# Fitting a nanobody to an immunity protein 30 domain

How can a nanobody grip a mostly helical surface where oily side chains lie among charged ones? It must cover the former without stranding the latter away from water or a partner. The target here is an immunity protein 30 domain-containing protein from the Terrabacteria group. All structures and outcomes are computed predictions, untested by experiment.

Target sequence: MSLLIEAMSKMLRIEDEGQRTEAEHYFIEILTFSTFDEIVAMLDKGLTEDWLGLPVWARNQAFRLACLLAPKNSQIRRRAAADLRCFGPDWDGEVQRLEEEAQELEKINQSQSLYQVR

Starting nanobody: QVKLEESGGGLVQAGGSLRLSCAASERLSGPYIMAWFRQAPGAEREFVAVIDYSGYFIYYADSVKGRFTISRDNAKVTVYLQMNNLKREDTAVYFCAVRELSEDSYYRRETAYWGQGTQVTVSS

Here is the predicted structure of the unmutated complex.
Amino acid sequence: MSLLIEAMSKMLRIEDEGQRTEAEHYFIEILTFSTFDEIVAMLDKGLTEDWLGLPVWARNQAFRLACLLAPKNSQIRRRAAADLRCFGPDWDGEVQRLEEEAQELEKINQSQSLYQVR
Amino acid sequence: QVKLEESGGGLVQAGGSLRLSCAASERLSGPYIMAWFRQAPGAEREFVAVIDYSGYFIYYADSVKGRFTISRDNAKVTVYLQMNNLKREDTAVYFCAVRELSEDSYYRRETAYWGQGTQVTVSS
């Protein structure tokens, strides 16, 4: 189990507000230095286990870093957009930006794939 | 190898301001994330703030929100920490760290490059 998943689980279980704040800061520290694969694994575990559900701010930060780490990955951008869409219209601008980035990447990938096939 | 140089620390009265800088010794070849941490005597190092080269990934510790502002100058490969309304509790050695965002970041936790630290002392 990665340090990131452990940090997430600790943050979600602590009920004391002061201790939870410290755990949230630790989570951001670990997240900041995590790999793409570690972030995706954490997000997948949160979605699969639902009861551990990440708060919106944590999911947003994790997806932002994952997108930065994987600048050519259209799928992670579509995952981020889908996640944000669940949290209301205040996020619509970010959702649109992510979907446009994903679409542009997919056009590039399709062009390269067609060229290589030929 | 990237080397980081922190500056801007010093002695300041409570309520005052300081601006810390963290400059990379050479141009980074790609995108990066820079963060500030601090460590008071006898305490564990604690997170202060983080920003990436685009400003898209940004976060502040609750203890500094509204008082500290992180910013960057990509042309100089420099990150700043504007510290306003300083309190005695802000007394610490402040360190910057940088993480380059490269293809290796997909598979391995990269060791961040750390500066030597700059002392901030807030007097009453």
């Amino acid at each position: 189990m990665s340090l990131l998943i452990e940090a997430m689980s600790k943050m979600l279980r602590i009920e004391d507000e002061g201790q939870r704040t410290e755990a949230e800061h630790y989570f951001i520290e670990i997240l900041t230095f995590s790999t793409f694969d570690e972030i995706v694994a954490m997000l997948d575990k949160g979605l699969t286990e639902d009861w551990l559900g990440l708060p919106v701010w944590a999911r947003n930060q994790a997806f932002r870093l994952a997108c930065l780490l994987a600048p050519k990955n259209s799928q992670i951008r579509r995952r981020a957009a889908a996640d944000l869409r669940c949290f209301g219209p205040d996020w619509d601008g970010e959702v649109q930006r992510l979907e446009e980035e994903a679409q542009e990447l997919e056009k590039i990938n399709q062009s390269q794939s067609l060229y290589q096939v030929r | 190898q990237v080397k980081l140089e922190e500056s801007g620390g010093g002695l300041v009265q409570a309520g005052g301001s300081l601006r810390l800088s963290c400059a990379a010794s050479e141009r980074l070849s790609g995108p990066y994330i820079m963060a500030w941490f601090r460590q008071a005597p006898g305490a564990e190092r604690e997170f202060v703030a983080v920003i990436d080269y685009s400003g898209y990934f940004i976060y502040y510790a609750d203890s500094v929100k509204g008082r500290f502002t992180i910013s960057r100058d990509n042309a100089k490969v420099t990150v700043y920490l504007q510290m306003n309304n300083l309190k005695r509790e802000d007394t610490a050695v402040y360190f910057c760290a940088v993480r380059e965002l490269s293809e290796d970041s997909y598979y391995r936790r990269e060791t961040a490059y750390w500066g030597q630290g700059t002392q901030v002392t807030v007097s009453s």

Numbering runs sequentially along each chain, with no antibody scheme. Each mutant is made from, and compared with, the best design so far, called the template.

## R108S

Arg108, in the binder's CDR3 loop, only grazes target Thr35. Where does R108S stand relative to the template?

It is predicted to bind about as well, and the template stays. Serine also grazes Thr35, and binder Arg99 picks up target Leu69. The long, charged side chain seems dispensable here.

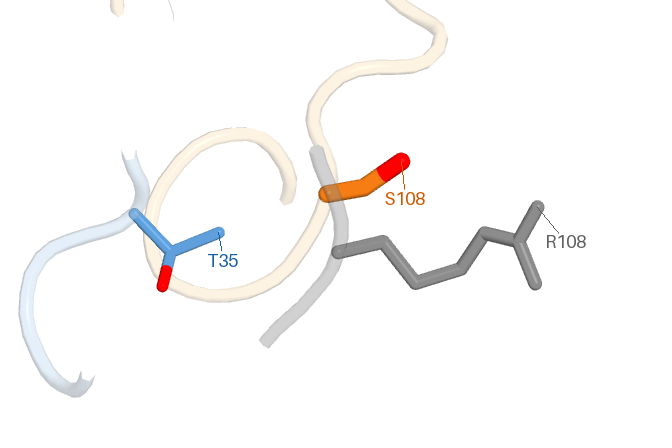
R108S beside target Thr35, with the old side chain gray, the new one orange and target residues blue. In every panel, a dashed line is a polar contact in that particular model; the text follows the consensus of the predictions, so the two can differ.

## I33T and L101V

Binder Ile33 in CDR1 brushes target Thr32 and Leu65, while Leu101 in CDR3 rests on target Leu68. Does I33T with L101V gain or lose affinity?

It loses a great deal of predicted affinity, with no reliable docking. Both mutations withdraw hydrocarbon from a leucine-rich patch, but their effects cannot be separated.

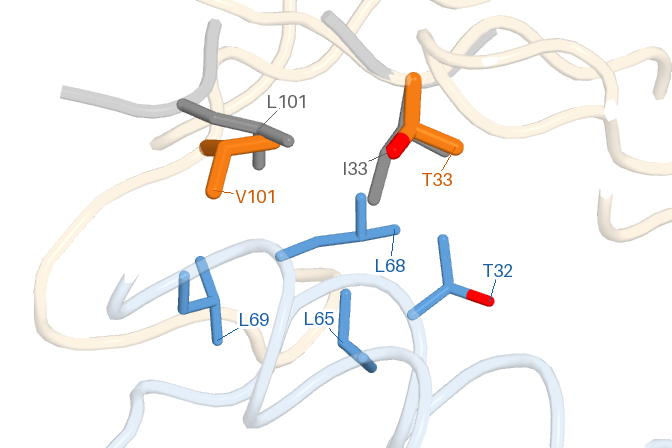
I33T and L101V overlaid on the template's pose, near target Thr32, Leu65, Leu68 and Leu69.

## V50L

Val50 in CDR2 lightly touches target Thr32. Is V50L good or bad news for binding?

It is very bad news in the prediction, which finds no convincing complex. Leucine's extra reach may crowd the interface or neighboring binder residues.

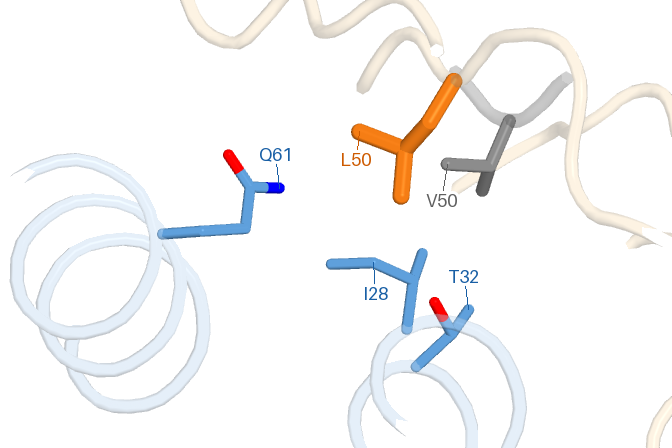
V50L with target Ile28, Thr32 and Gln61.

## A97W

Ala97, at the base of CDR3, just reaches target Phe33. Is A97W an upgrade or a downgrade?

It is a severe predicted downgrade, lacking a dependable binding mode. A site that holds a methyl group probably has no room for an indole ring.

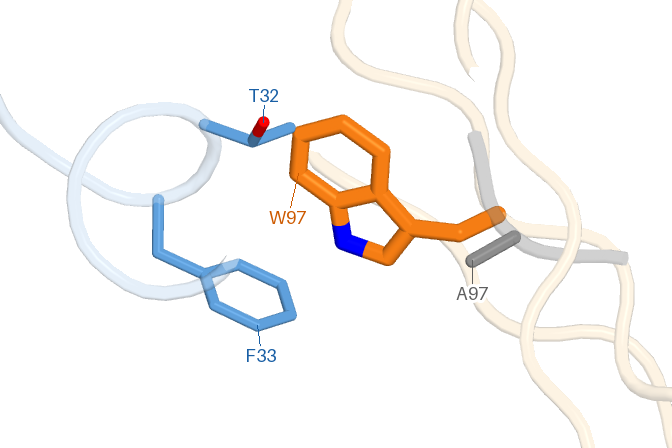
A97W near target Thr32 and Phe33.

## Y56K

Tyr56 in CDR2 lies against target Arg64 and Arg97. It hydrogen-bonds to Glu94 and Arg97, and has a backbone hydrogen bond with Arg64. Say we engineer Y56K: gain, loss or no real change?

The prediction is a large loss, with no settled pose. Lysine likely suits this spot poorly because it replaces a flat ring with a positive charge beside two arginines.

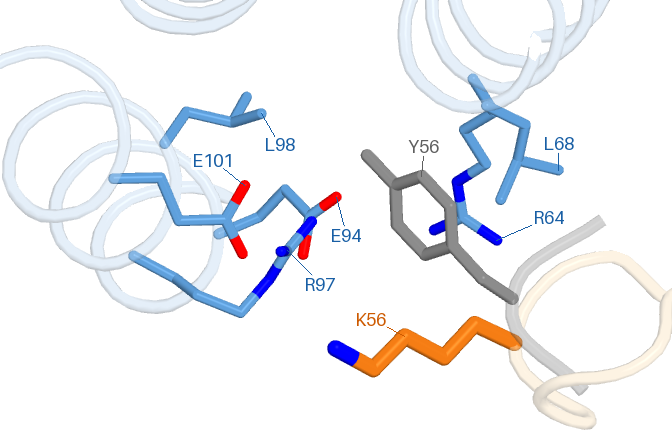
Y56K overlaid on the template's pose, among target Arg64, Glu94 and Arg97.

## S105D

Ser105 in CDR3 skims target Thr35, Phe36 and Leu69. Does S105D promote or disrupt association?

Predicted association is disrupted, and the placement becomes uncertain. A carboxylate may be costly to strip of water beside these largely nonpolar neighbors.

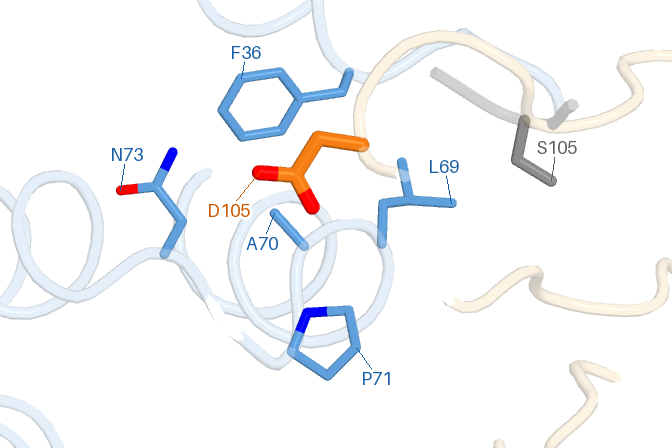
S105D overlaid on the template's pose, near target Phe36 and Leu69.

## Y107T

Tyr107 in CDR3 makes only glancing contact with target Thr35 and Asp37. Where does Y107T stand against the template?

It comes out ahead in predicted binding and becomes the template. Threonine touches the same residues just as lightly, but binder Ser105 now packs against target Leu69, and binder Tyr106 forms a backbone-to-backbone hydrogen bond with target Asp37. Shedding the ring may let the loop settle closer.

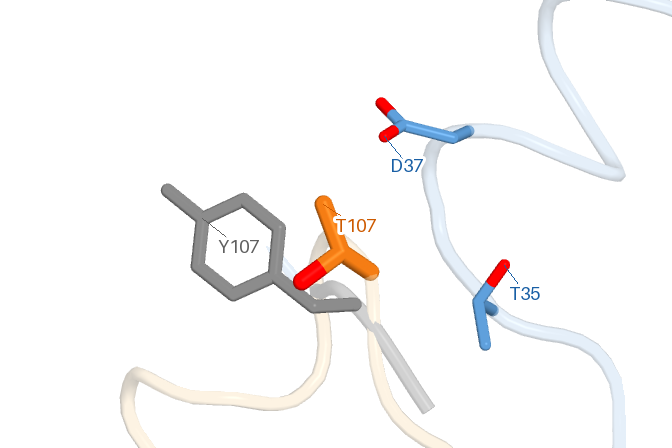
Y107T beside target Thr35 and Asp37.

## F57I

Phe57 in CDR2 nestles against target Leu31, Thr32, Gln61 and Leu65. Does F57I gain or lose affinity?

Predicted affinity falls sharply, and no credible complex emerges. Isoleucine is still hydrophobic, but probably cannot span the surface that the ring covers.

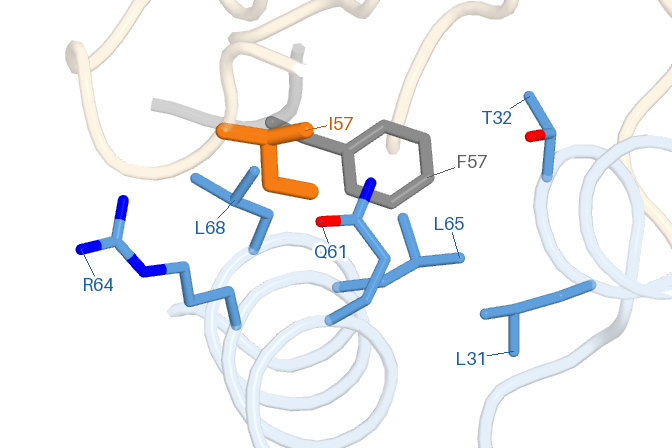
F57I among target Leu31, Thr32, Gln61 and Leu65.

## R99Q

Arg99 in CDR3 hydrogen-bonds to the backbone of target Thr32 and Ser34 and leans on Phe33. What sort of news is R99Q for binding?

The predicted news is very bad, with the docking left unresolved. Shorter, neutral glutamine presumably cannot bridge the backbone carbonyls at this helix end as arginine does.

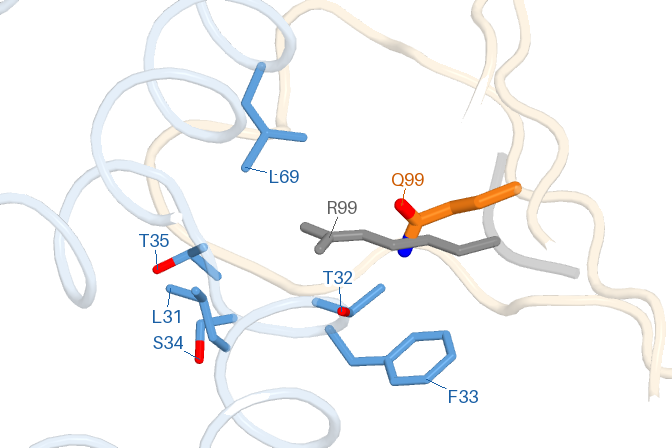
R99Q near target Thr32, Phe33 and Ser34.

## F57L

F57L offers another side chain to the patch under binder Phe57, formed by target Leu31, Thr32, Gln61 and Leu65. Is it an upgrade or a downgrade?

It is a steep predicted downgrade, again without a trustworthy pose. Two aliphatic replacements now suggest that the ring's size and flatness matter beyond its greasiness.

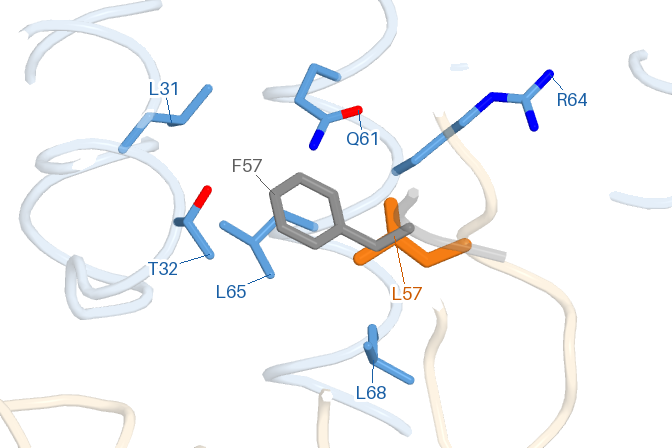
F57L among target Leu31, Thr32, Gln61 and Leu65.

## Y106R

Tyr106 in CDR3 packs against target Phe36 and Ala70, and its backbone bonds to that of Asp37. Suppose we introduce Y106R: gain, loss or no real change?

The modelled loss is large. Arginine only brushes Phe36 and Asp37, and binder Ser105 loses its backbone bond to target Phe36 and its packing on Leu69. Binder Phe57 trades target Thr32 for Leu68. The tyrosine appears to anchor this stretch of loop.

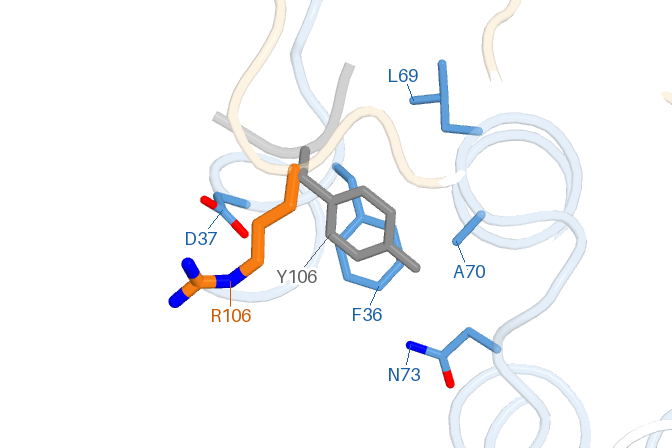
Y106R near target Phe36, Asp37 and Ala70.

## Y56K with Thr107 in place

Binder Tyr56 still contacts target Arg64, Glu94 and Arg97 in the current template. Does Y56K promote or disrupt association here?

Predicted association is badly disrupted, with no firm placement. The improvement in CDR3 apparently cannot make up for losing this ring.

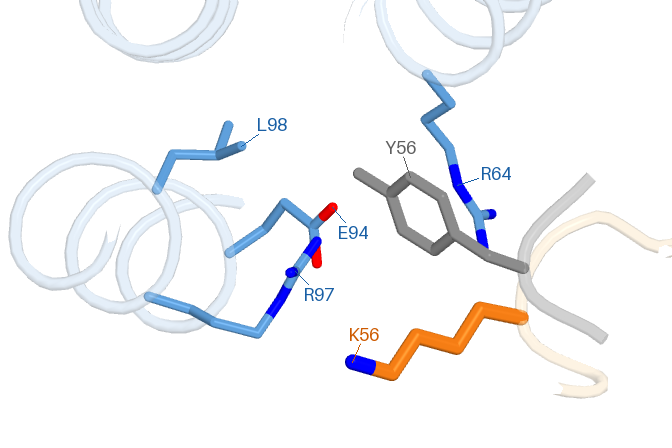
Y56K with target Arg64, Glu94, Arg97 and Leu98.

## A112V

Ala112 in CDR3 sits against target Phe33. How does A112V compare with the template?

It moves ahead in predicted binding and is carried forward. Valine meets the same ring without gaining new partners, so its extra methyl groups may simply fill the space more snugly.

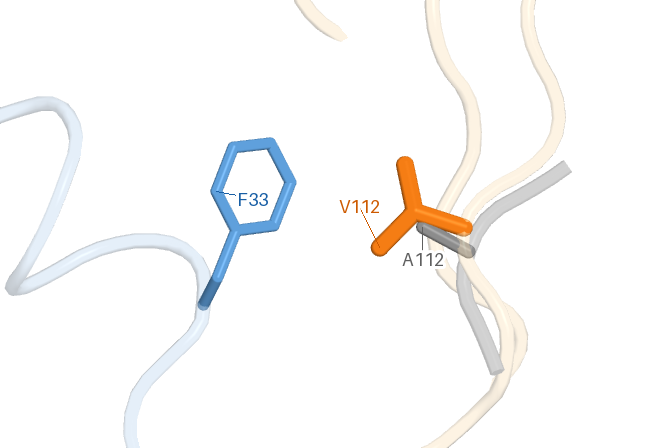
A112V against target Phe33.

## Y106F and R108Y

Binder Tyr106 contacts target Phe36, Asp37 and Ala70, while Arg108 grazes Thr35. Does Y106F with R108Y gain or lose affinity?

It loses heavily in predicted affinity and finds no reliable fit. The missing hydroxyl at 106, the new ring at 108, or both could be responsible.

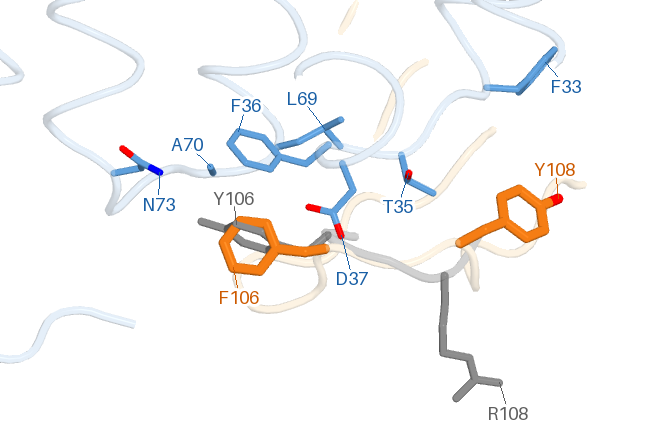
Y106F and R108Y near target Thr35, Phe36, Asp37, Ala70 and Asn73.

## T107S and E110P

In CDR3, Thr107 skims target Thr35 and Asp37, and Glu110 has no lasting target contact. Is T107S with E110P good or bad news?

It is good news for predicted binding, and both mutations enter the template. Ser107 keeps the light contacts, while Pro110 packs against target Phe33. Binder Tyr106 gains a hydrogen bond to target Asn73, and framework Phe47 reaches target His25. Proline may also stiffen the loop, though neither mutation can be credited alone.

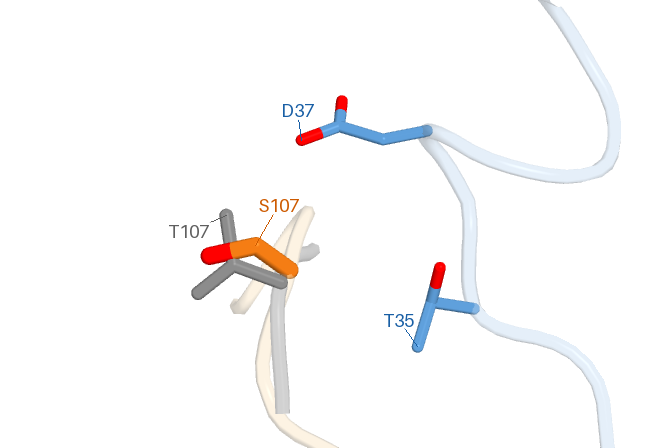
T107S beside target Thr35 and Asp37.

## Y56K and R109H

Binder Tyr56 now lies against target Arg64, Leu68 and Arg97 and hydrogen-bonds to Glu94. Arg109 in CDR3 bonds to the backbone of target Phe33 and forms a salt bridge with Glu38. Is Y56K with R109H an upgrade or a downgrade?

It is a major predicted downgrade. Lys56 keeps the backbone bond with Arg64 and pairs with target Glu101, but sits near the like charge of Arg97. His109 touches Thr35 and hydrogen-bonds to Glu38, while binder Tyr106 loses target Asn73. Given its earlier results, Y56K could account for the drop by itself.

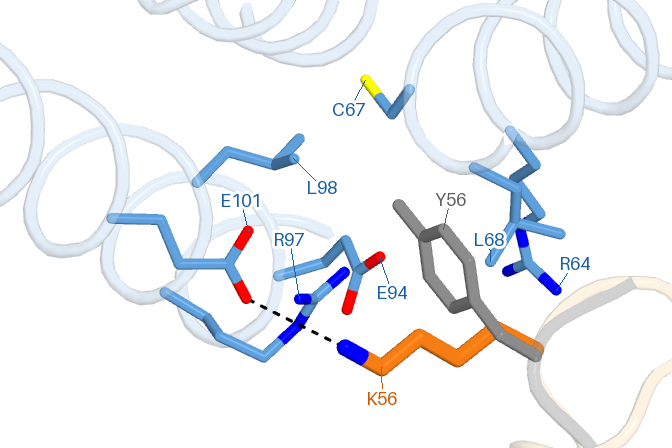
Y56K among target Arg64, Glu94, Arg97 and Glu101.

## Y56R and Y59D

In CDR2, Tyr56 covers target Arg64, Leu68 and Arg97, and Tyr59 rests on target Ile28, Trp57 and Gln61. Say we make Y56R with Y59D: gain, loss or no real change?

A large loss is predicted. Arg56 scarcely reaches Arg64, and Asp59 keeps only Gln61, with which it hydrogen-bonds. Nearby contacts rearrange, and binder Ile58 loses its backbone bond with target Gln61. Exchanging two rings for charges probably undoes the loop's packing, though each mutation's share is unknown.

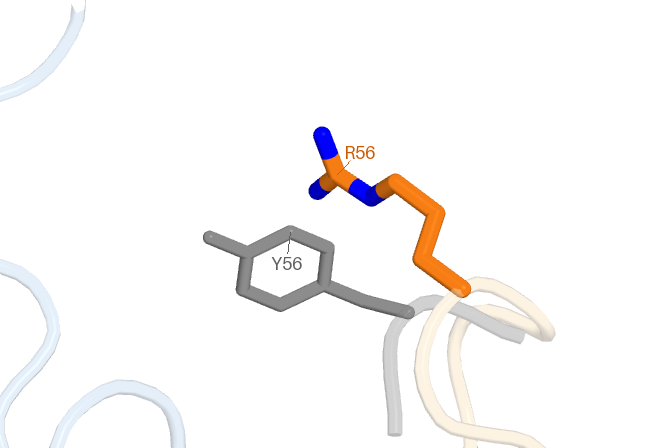
Y56R with the template overlaid on the mutant's pose, and no target residue near enough to draw.

## R109Q

Binder Arg109 links the backbone of target Phe33 with the carboxylate of Glu38. Does R109Q promote or disrupt association?

Predicted association is essentially unaffected, and the template stays. Glutamine gives up the backbone bond and the salt bridge but hydrogen-bonds to Glu38, which seems to suffice.

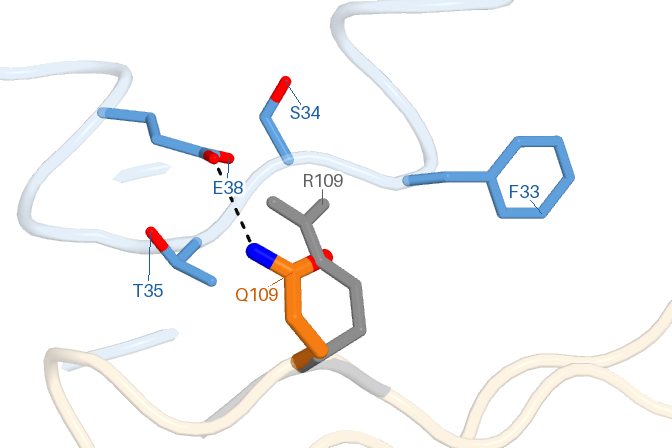
R109Q near target Phe33 and Glu38.

## What this target wants from a binder

The best design carries Y107S, E110P and A112V, and its confidently modelled interface is predicted to be far better than the starting one.

Final nanobody: QVKLEESGGGLVQAGGSLRLSCAASERLSGPYIMAWFRQAPGAEREFVAVIDYSGYFIYYADSVKGRFTISRDNAKVTVYLQMNNLKREDTAVYFCAVRELSEDSYSRRPTVYWGQGTQVTVSS

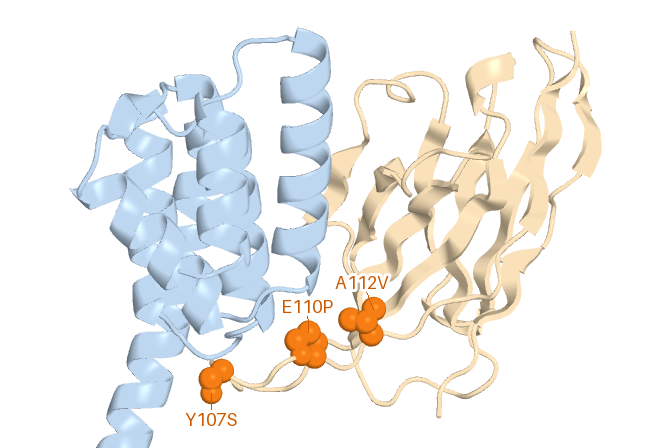
The final complex, with the target pale blue, the binder pale orange and side chains that differ from the start as orange spheres.

The predictions favor keeping the binder's aromatic anchors: Tyr56 against target Arg64 and Arg97, Phe57 on the patch around target Leu65, and Tyr106 beside target Phe36. Binder Tyr59 and Leu101 also look worth keeping, though each was changed only in a pair.

Around target Phe33, they favor binder Arg99 for backbone hydrogen bonds and compact nonpolar residues such as Val112 and, less certainly, Pro110. Binder position 107 does better small and polar, 108 tolerates serine, and 109 can meet target Glu38 with arginine or glutamine. Framework residues Phe37, Arg45 and Phe47 add contacts with the target helix bearing Ile28 and Glu29, but remain untested.

The predictions discourage extra bulk at binder positions 50 and 97, aliphatic substitutes at 57, positive charge at 56 or 106, and aspartate at 105.